The target was a VapC45 PIN-like domain-containing protein from Burkholderiales: MKFFFDNNLSLHLAAGIRELCKGSHSIATEVIHLKERFPPATPDHEWIPSLGQEGGWAVISQDGLRKNDLEREALRKSGLMVFVLSKQWSDHKYWDKAQNLVRWWPAIEDYVTRVQGGAAVRVPWRMNGRFEQIRL

The starting design was a 90-residue minibinder: DEEIEVERMDFMGRPLVEARKGDLRLLRVPKEREGERAVFVLVEVRDKLSLALFREDGTVVASSSDGDPEVEEEALAFAREALEFVRRNR

Computed backbone of the complex, before any changes:
């Protein structure tokens, strides 16, 4: 499975997760940040269809992927697996977010292996192993 | 008043070490390669993430940061202190 970090998250967080997945029991074959693949200002309605056409991508994002009808339609058509960090994550410093993402990561990978086709879920701040469904 | 605290954890079968000192945080990740004993670190200083790869002798192989050079320098200084502490307190 390939994992993609939206521009709302740190490039270095994505690189850190990539290094953690190496030499572990992770299913990740790639972990990249938007800046490593697209110009930084690339709008969501452009990169979402691009990843959807490739297939095999899961997206990690911090808030805001559903800002308008164009973005929602692109997500619906893409077939992407999307994990949106809940608003509560923004109340915490980067390290706390990184540590909490590491805790969530096994559950994120498990969800990806169990669900076929596209889905969008919200990742709550409190680690309880449960995702909240998002309607696109 | 700030002492280095260390916590060991597992990430999907990979042993990790977290070190903390006040508001400073680092994640020590052993990098396994044949004959190469190195340490990858992820460090937060002043709300900026920095990455560094250290050789066992403390030499920096590579580094980069979300912050300016002053932030990166502070992150590397903390990383060196924390890695030395971890070595002493096996």
């Amino acid at each position: 499975m390939k994992f993609f970090f939206d521009n709302n998250l740190s490039l270095h967080l994505a690189a850190g997760i990539r290094e953690l997945c190496k030499g572990s029991h992770s299913i990740a074959t790639e972990v990249i940040h938007l800046k490593e693949r697209f110009p930084p200002a690339t709008p969501d309605h452009e990169w979402i269809p691009s990843l959807g056409q490739e297939g095999g991508w899961a997206v990690i994002s911090q808030d805001g992927l559903r800002k308008n009808d164009l973005e929602r339609e692109a997500l619906r058509k893409s077939g992407l697996m999307v994990f949106v960090l809940s608003k509560q994550w923004s109340d915490h410093k980067y390290w706390d977010k990184a540590q909490n993402l590491v805790r969530w990561w096994p559950a994120i990978e498990d969800y990806v292996t169990r669900v076929q086709g596209g889905a969008a879920v919200r990742v709550p701040w409190r680690m309880n192993g449960r995702f909240e469904q998002i309607r696109l | 008043d700030e002492e280095i605290e260390v916590e060991r954890m597992d990430f999907m079968g990979r042993p990790l070490v977290e070190a903390r000192k006040g508001d400073l945080r680092l994640l020590r990740v052993p990098k396994e390669r044949e004959g190469e004993r190195a340490v990858f670190v992820l460090v937060e200083v002043r709300d900026k993430l920095s990455l560094a790869l250290f050789r066992e002798d403390g030499t920096v192989v590579a580094s980069s940061s979300d912050g300016d050079p002053e932030v990166e320098e502070e992150a590397l200084a903390f990383a060196r202190e924390a890695l030395e502490f971890v070595r002493r307190n096996r």

The site on the target was mostly helical. One stretch carried His12, Ala15, Gly16, Glu19 and Leu20 and led into a loop containing His25. Another supplied Tyr94, Trp95, Pro106 and Glu109. All structures and outcomes here were computed, and none was tested experimentally.

Each step was compared with the baseline, the best design up to that point. The first baseline was the starting design, which had no reliable predicted placement on the target.

## Step 1: F11W+L16N+D23K

The combination F11W+L16N+D23K ranked lower than the start and was dropped. It enlarged an aromatic ring on binder strand 1, made a strand 2 position polar and reversed a loop charge. Neither design docked convincingly, so contacts could not explain the difference.

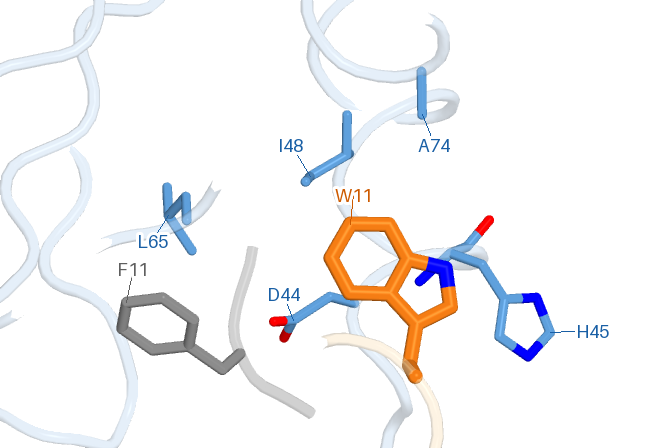
F11W (old side chain gray, new orange) with target Asp44, His45, Ile48, Leu65 and Ala74 (blue), the old binder laid onto the new pose. Here and below, any dashes link polar atoms that lie close in one sampled model; only those that persist from model to model count as bonds in the text.

## Step 2: D66H

D66H, in a binder loop, was also predicted to be deleterious. Trading a carboxylate for an imidazole ring left the placement uncertain, with no dependable contacts to interpret.

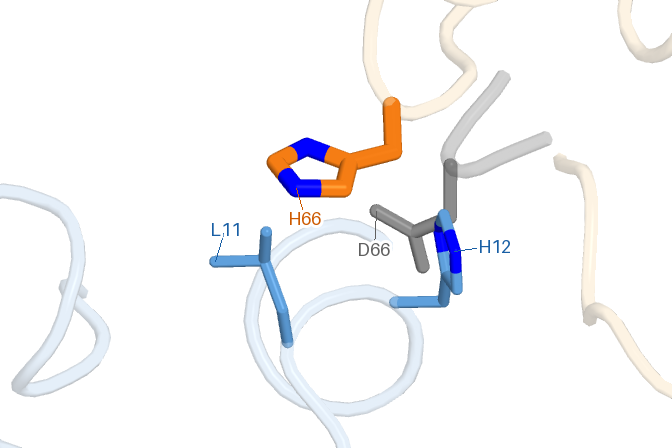
D66H with target Leu11 and His12, the old binder laid onto the new pose.

## Step 3: E44N

With E44N, the design ranked far higher and became the baseline. The binder now had a defined position, in which Asn44 on strand 4 rested against target Trp95. A short, neutral amide probably suited that spot better than glutamate, whose charge is costly to shield from water beside a large aromatic ring.

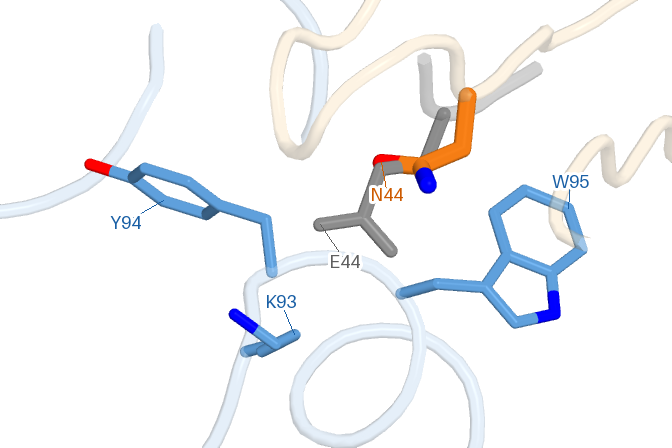
E44N with target Lys93, Tyr94 and Trp95.

## Step 4: M12R

M12R gave a far poorer predicted binder. In the baseline, binder loop residue Met12 formed a backbone-to-backbone hydrogen bond with target His25 and lay against target Ser26, Pro106 and Glu109. With arginine, the complex was no longer well defined. In this sequence, a possible attraction to Glu109 apparently did not make up for replacing a neutral, hydrophobic side chain.

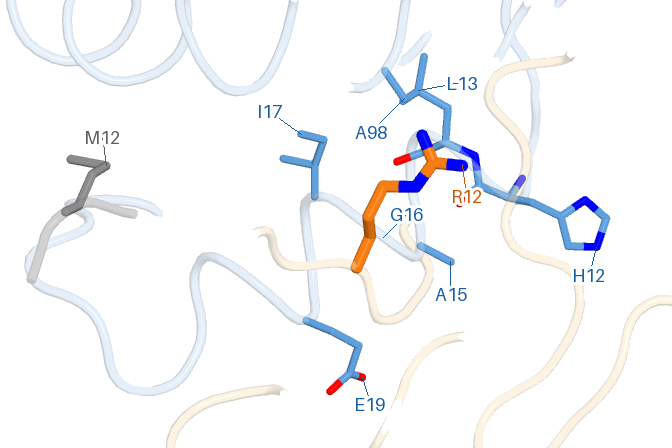
M12R overlaid on the earlier pose, with target His12, Leu13, Ala15, Gly16, Ile17, Glu19 and Ala98.

## Step 5: L51P

L51P was predicted to be strongly deleterious. Leu51, on binder strand 5, had touched target His12, and the variant lost its reliable placement. Proline lacks a backbone amide hydrogen and restricts backbone geometry, so it may have disturbed the strand itself.

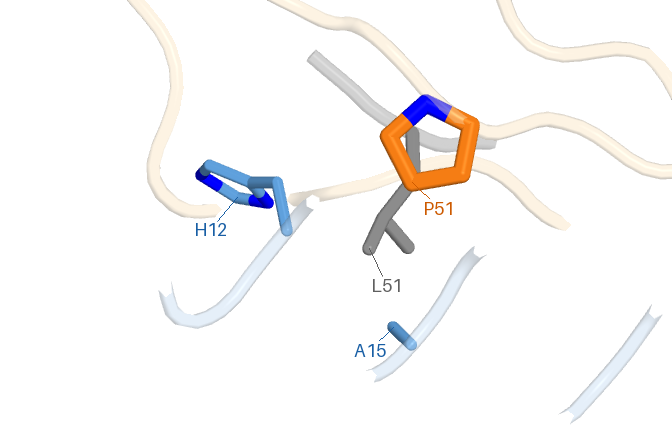
L51P with target His12 and Ala15.

## Step 6: K31T+N44E+S64L

Together, K31T+N44E+S64L ranked far lower. Binder Lys31 had formed a salt bridge with target Glu19, though close to the like charge of target Lys22. Binder Asn44 had met target Trp95, and binder Ser64 had hydrogen-bonded to target His12. No credible binding mode survived. Undoing E44N was a likely contributor, but the three effects were not separated.

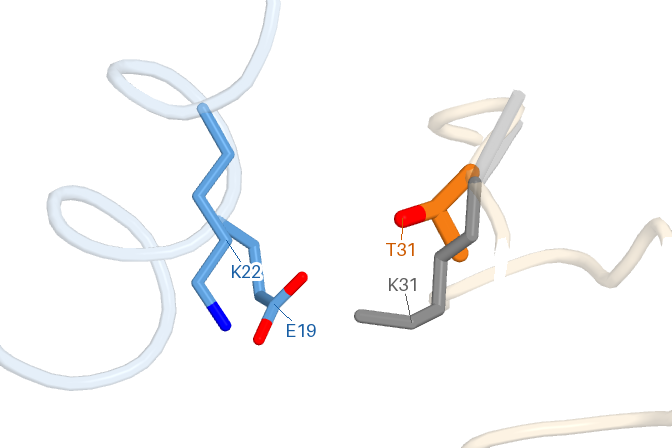
K31T overlaid on the earlier pose, with target Glu19 and Lys22.

## Step 7: L27E

The L27E variant was a much poorer predicted binder. Leu27, on binder strand 3, had nestled against target Leu20 and Trp95, whereas the glutamate version could not be placed with confidence. As at binder position 44, the likely problem was burying a carboxylate against a hydrophobic surface.

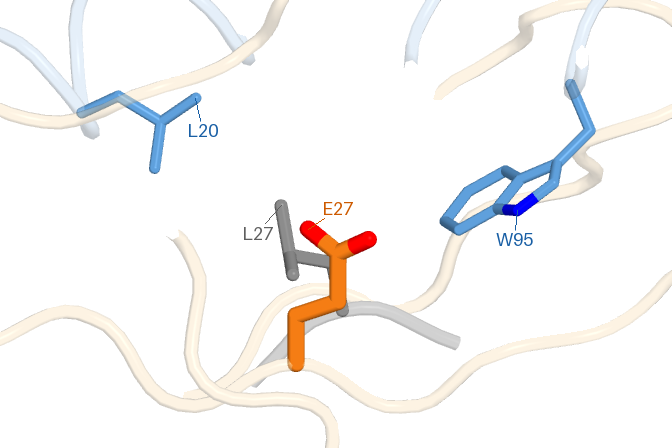
L27E overlaid on the earlier pose, with target Leu20 and Trp95.

## Step 8: D10E

D10E was predicted to be beneficial and joined E44N in the baseline. It lengthened an acidic side chain on binder strand 1 by one methylene group. Neither residue consistently touched the target, so the contacts did not explain the gain.

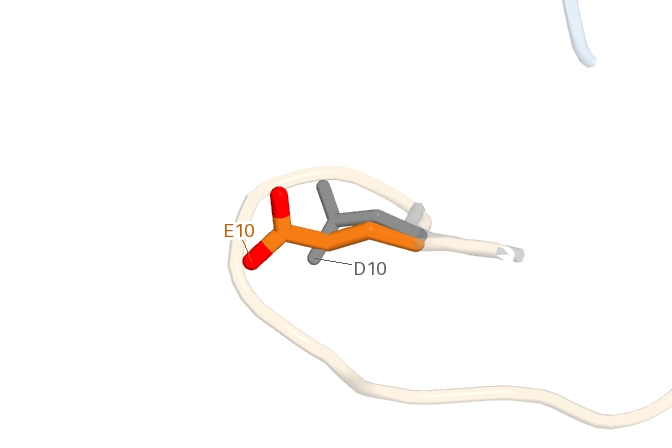
D10E, with no target residue near enough to be drawn.

## Step 9: R25P+L49A+S65E

R25P+L49A+S65E ranked far below the new baseline. Binder Arg25 had leaned on target Trp95, binder Leu49 had covered target His12, Leu13 and Tyr94, and the backbone of binder Ser65 had hydrogen-bonded to His12. The variant had no clear docking position. A proline in strand 3, lost hydrophobic bulk on strand 5 or a new loop charge could each have contributed.

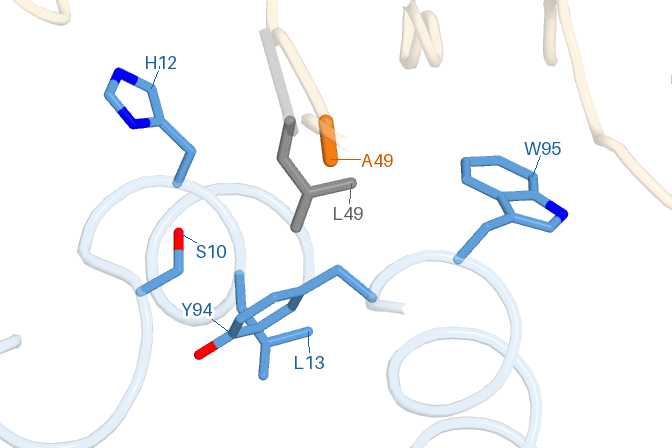
L49A overlaid on the earlier pose, with target Ser10, His12, Leu13, Tyr94 and Trp95.

## Step 10: L51R

L51R produced a better predicted binder and was kept. Binder Arg51 retained the contact with target His12 and also reached target Ala15, despite lying near the positive charge of target Arg18. Unlike proline, arginine offers a long aliphatic stem on an ordinary backbone.

Elsewhere, binder Val29 and Lys31 gained packing against target Glu19, and binder Phe40 against target Ala15, while binder Ser64 and Ser65 lost their hydrogen bonds to His12. The broader packing may have outweighed those losses.

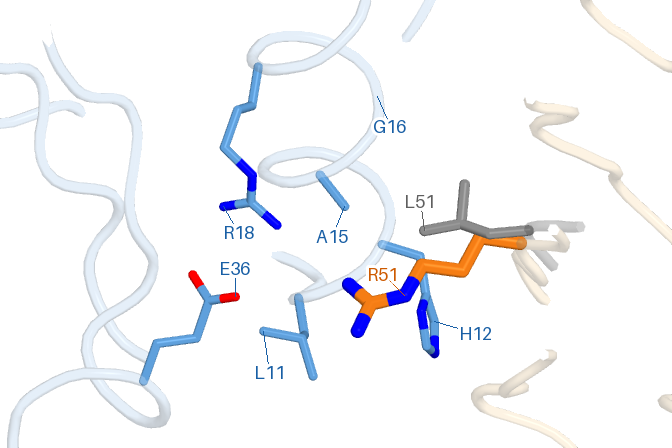
L51R with target Leu11, His12, Ala15, Gly16, Arg18 and Glu36.

## Step 11: D47G

The predicted effect of D47G was strongly deleterious. Asp47, in a binder loop, had sat against target Lys93 and hydrogen-bonded to the backbone of target Tyr94. Glycine only grazed Tyr94. Removing the side chain probably cost a polar anchor and may also have loosened the loop.

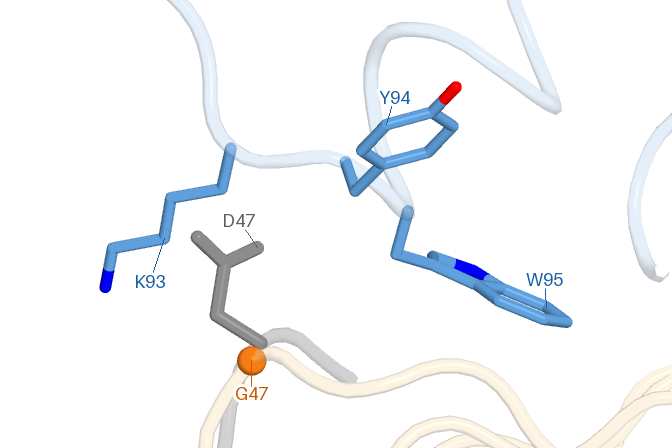
D47G with target Lys93, Tyr94 and Trp95.

## Step 12: M12R

M12R, now on a baseline containing D10E and L51R, again ranked far lower. Binder Met12 had the same contacts with target His25, Ser26, Pro106 and Glu109 as before, and arginine again left the placement unresolved. The intervening substitutions had not made it acceptable.

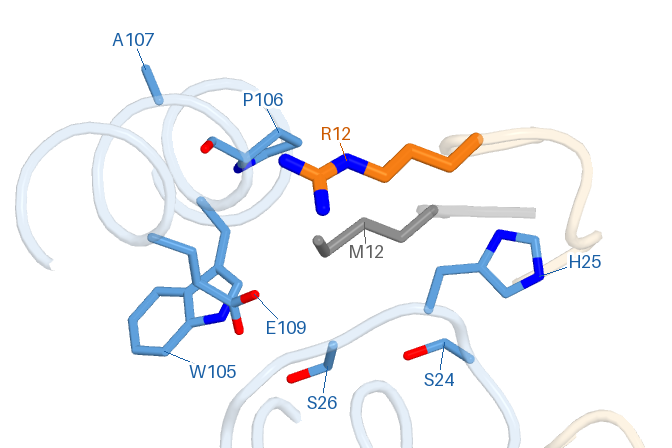
M12R overlaid on the earlier pose, with target Ser24, His25, Ser26, Trp105, Pro106, Ala107 and Glu109.

## Step 13: F40N

F40N made the design a far poorer predicted binder. The ring of Phe40, on binder strand 4, had spanned target Ala15, Gly16 and Glu19, while asparagine reached only Glu19. Binder Phe11 and Arg14 also lost their packing with target Ser24, as did binder Lys31 with Glu19. Alanine and glycine leave a shallow patch on a helix, which a broad ring probably covered better than a small amide.

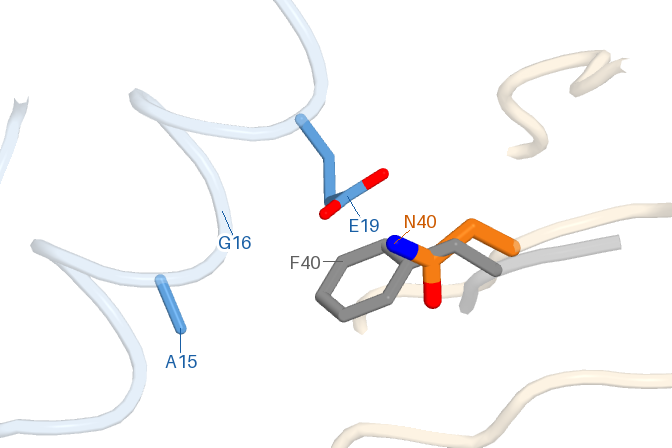
F40N with target Ala15, Gly16 and Glu19.

## Step 14: R14V

R14V ranked lower. From binder strand 2, Arg14 had hydrogen-bonded to the backbone of target Glu19, Leu20 and Lys22, near the end of a helix. Valine kept only the contact with target Ser24. New hydrogen bonds from binder Lys31 to the Glu19 backbone, and from binder Ser65 to target His12, apparently did not compensate for losing arginine's reach and donor groups.

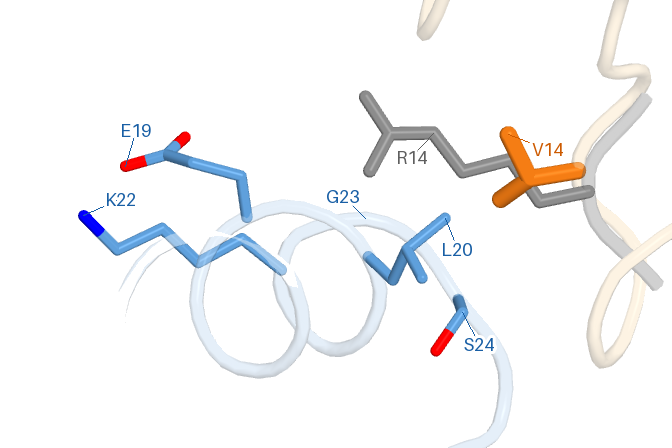
R14V with target Glu19, Leu20, Lys22, Gly23 and Ser24.

## Step 15: M12R+K31A+A38V

M12R+K31A+A38V was predicted to be beneficial and became the baseline. Binder Arg12 kept a backbone hydrogen bond to target His25, lay against target His25 and Pro106, and formed a salt bridge with target Glu109. Binder Ala31 scarcely reached target Glu19, but binder Arg33 took over that salt bridge, along with the proximity to target Lys22. Binder Val38 had no consistent target contact, and binder Phe11 exchanged target Cys21, Ser24 and Trp105 for Pro106.

Since M12R alone had ranked far lower on the same baseline, its effect depended on K31A, A38V or both. Removing the lysine's charge may have offset adding an arginine, but no variant isolated that explanation.

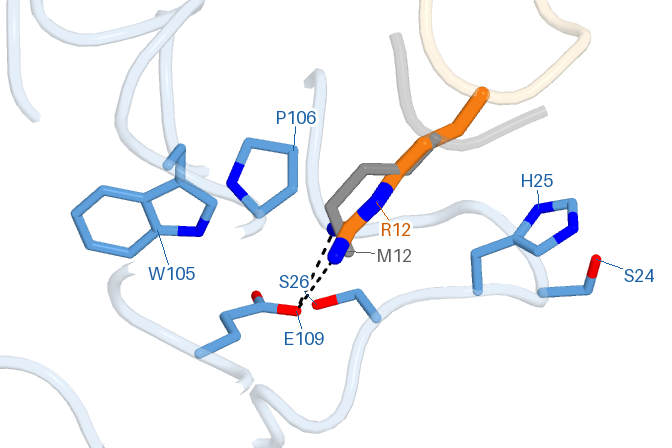
M12R with target Ser24, His25, Ser26, Trp105, Pro106 and Glu109.

## Step 16: L42V

L42V ranked far lower and was discarded. Leu42, on binder strand 4, had bridged target His12 and Trp95, and with valine the binder had no dependable placement. Valine is hydrophobic and suits strands, but it is shorter and branches closer to the backbone, so it probably could not fill the same space.

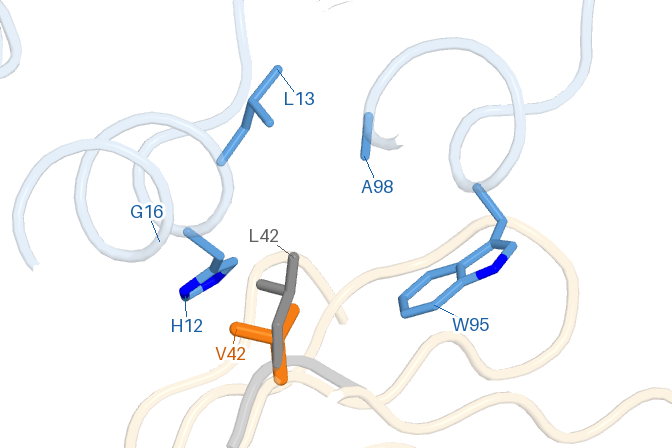
L42V overlaid on the earlier pose, with target His12, Leu13, Gly16, Trp95 and Ala98.

## What this target wants

The best design came from step 15 and carried D10E+M12R+K31A+A38V+E44N+L51R. It ranked far higher than the start and had a confidently predicted interface.

Its sequence was: DEEIEVERMEFRGRPLVEARKGDLRLLRVPAEREGERVVFVLVNVRDKLSRALFREDGTVVASSSDGDPEVEEEALAFAREALEFVRRNR

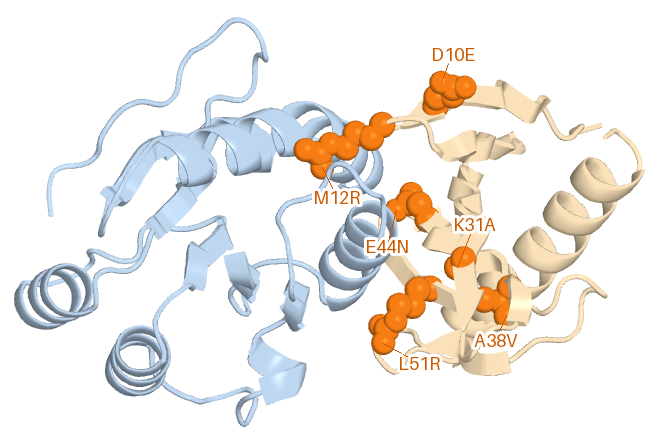
The final complex, with the target pale blue, the binder pale orange and side chains that differ from the start as orange spheres.

The predictions favored a sheet with a well-fitted, largely uncharged center over target His12, Leu20 and Trp95. That meant leucines at binder positions 27, 42 and 49, although position 49 was only changed in combination, and a neutral asparagine at 44. An aromatic ring at binder position 40 covered target Ala15 and Gly16.

Around that center, they favored polar side chains able to reach the target's backbone: binder Asp47 at target Tyr94, and binder Arg14 at target Glu19 and Leu20. Arginine was preferred at binder position 51, where it ultimately hydrogen-bonded to target His12. Binder Arg33 and Arg12 paired with target Glu19 and Glu109, respectively, but Arg12 was favored only alongside K31A+A38V.

On the binder, the predictions argued against glutamate at 27 or 44, proline at 51, and shorter side chains at 14, 40, 42 or 47, even for a change as conservative as leucine to valine.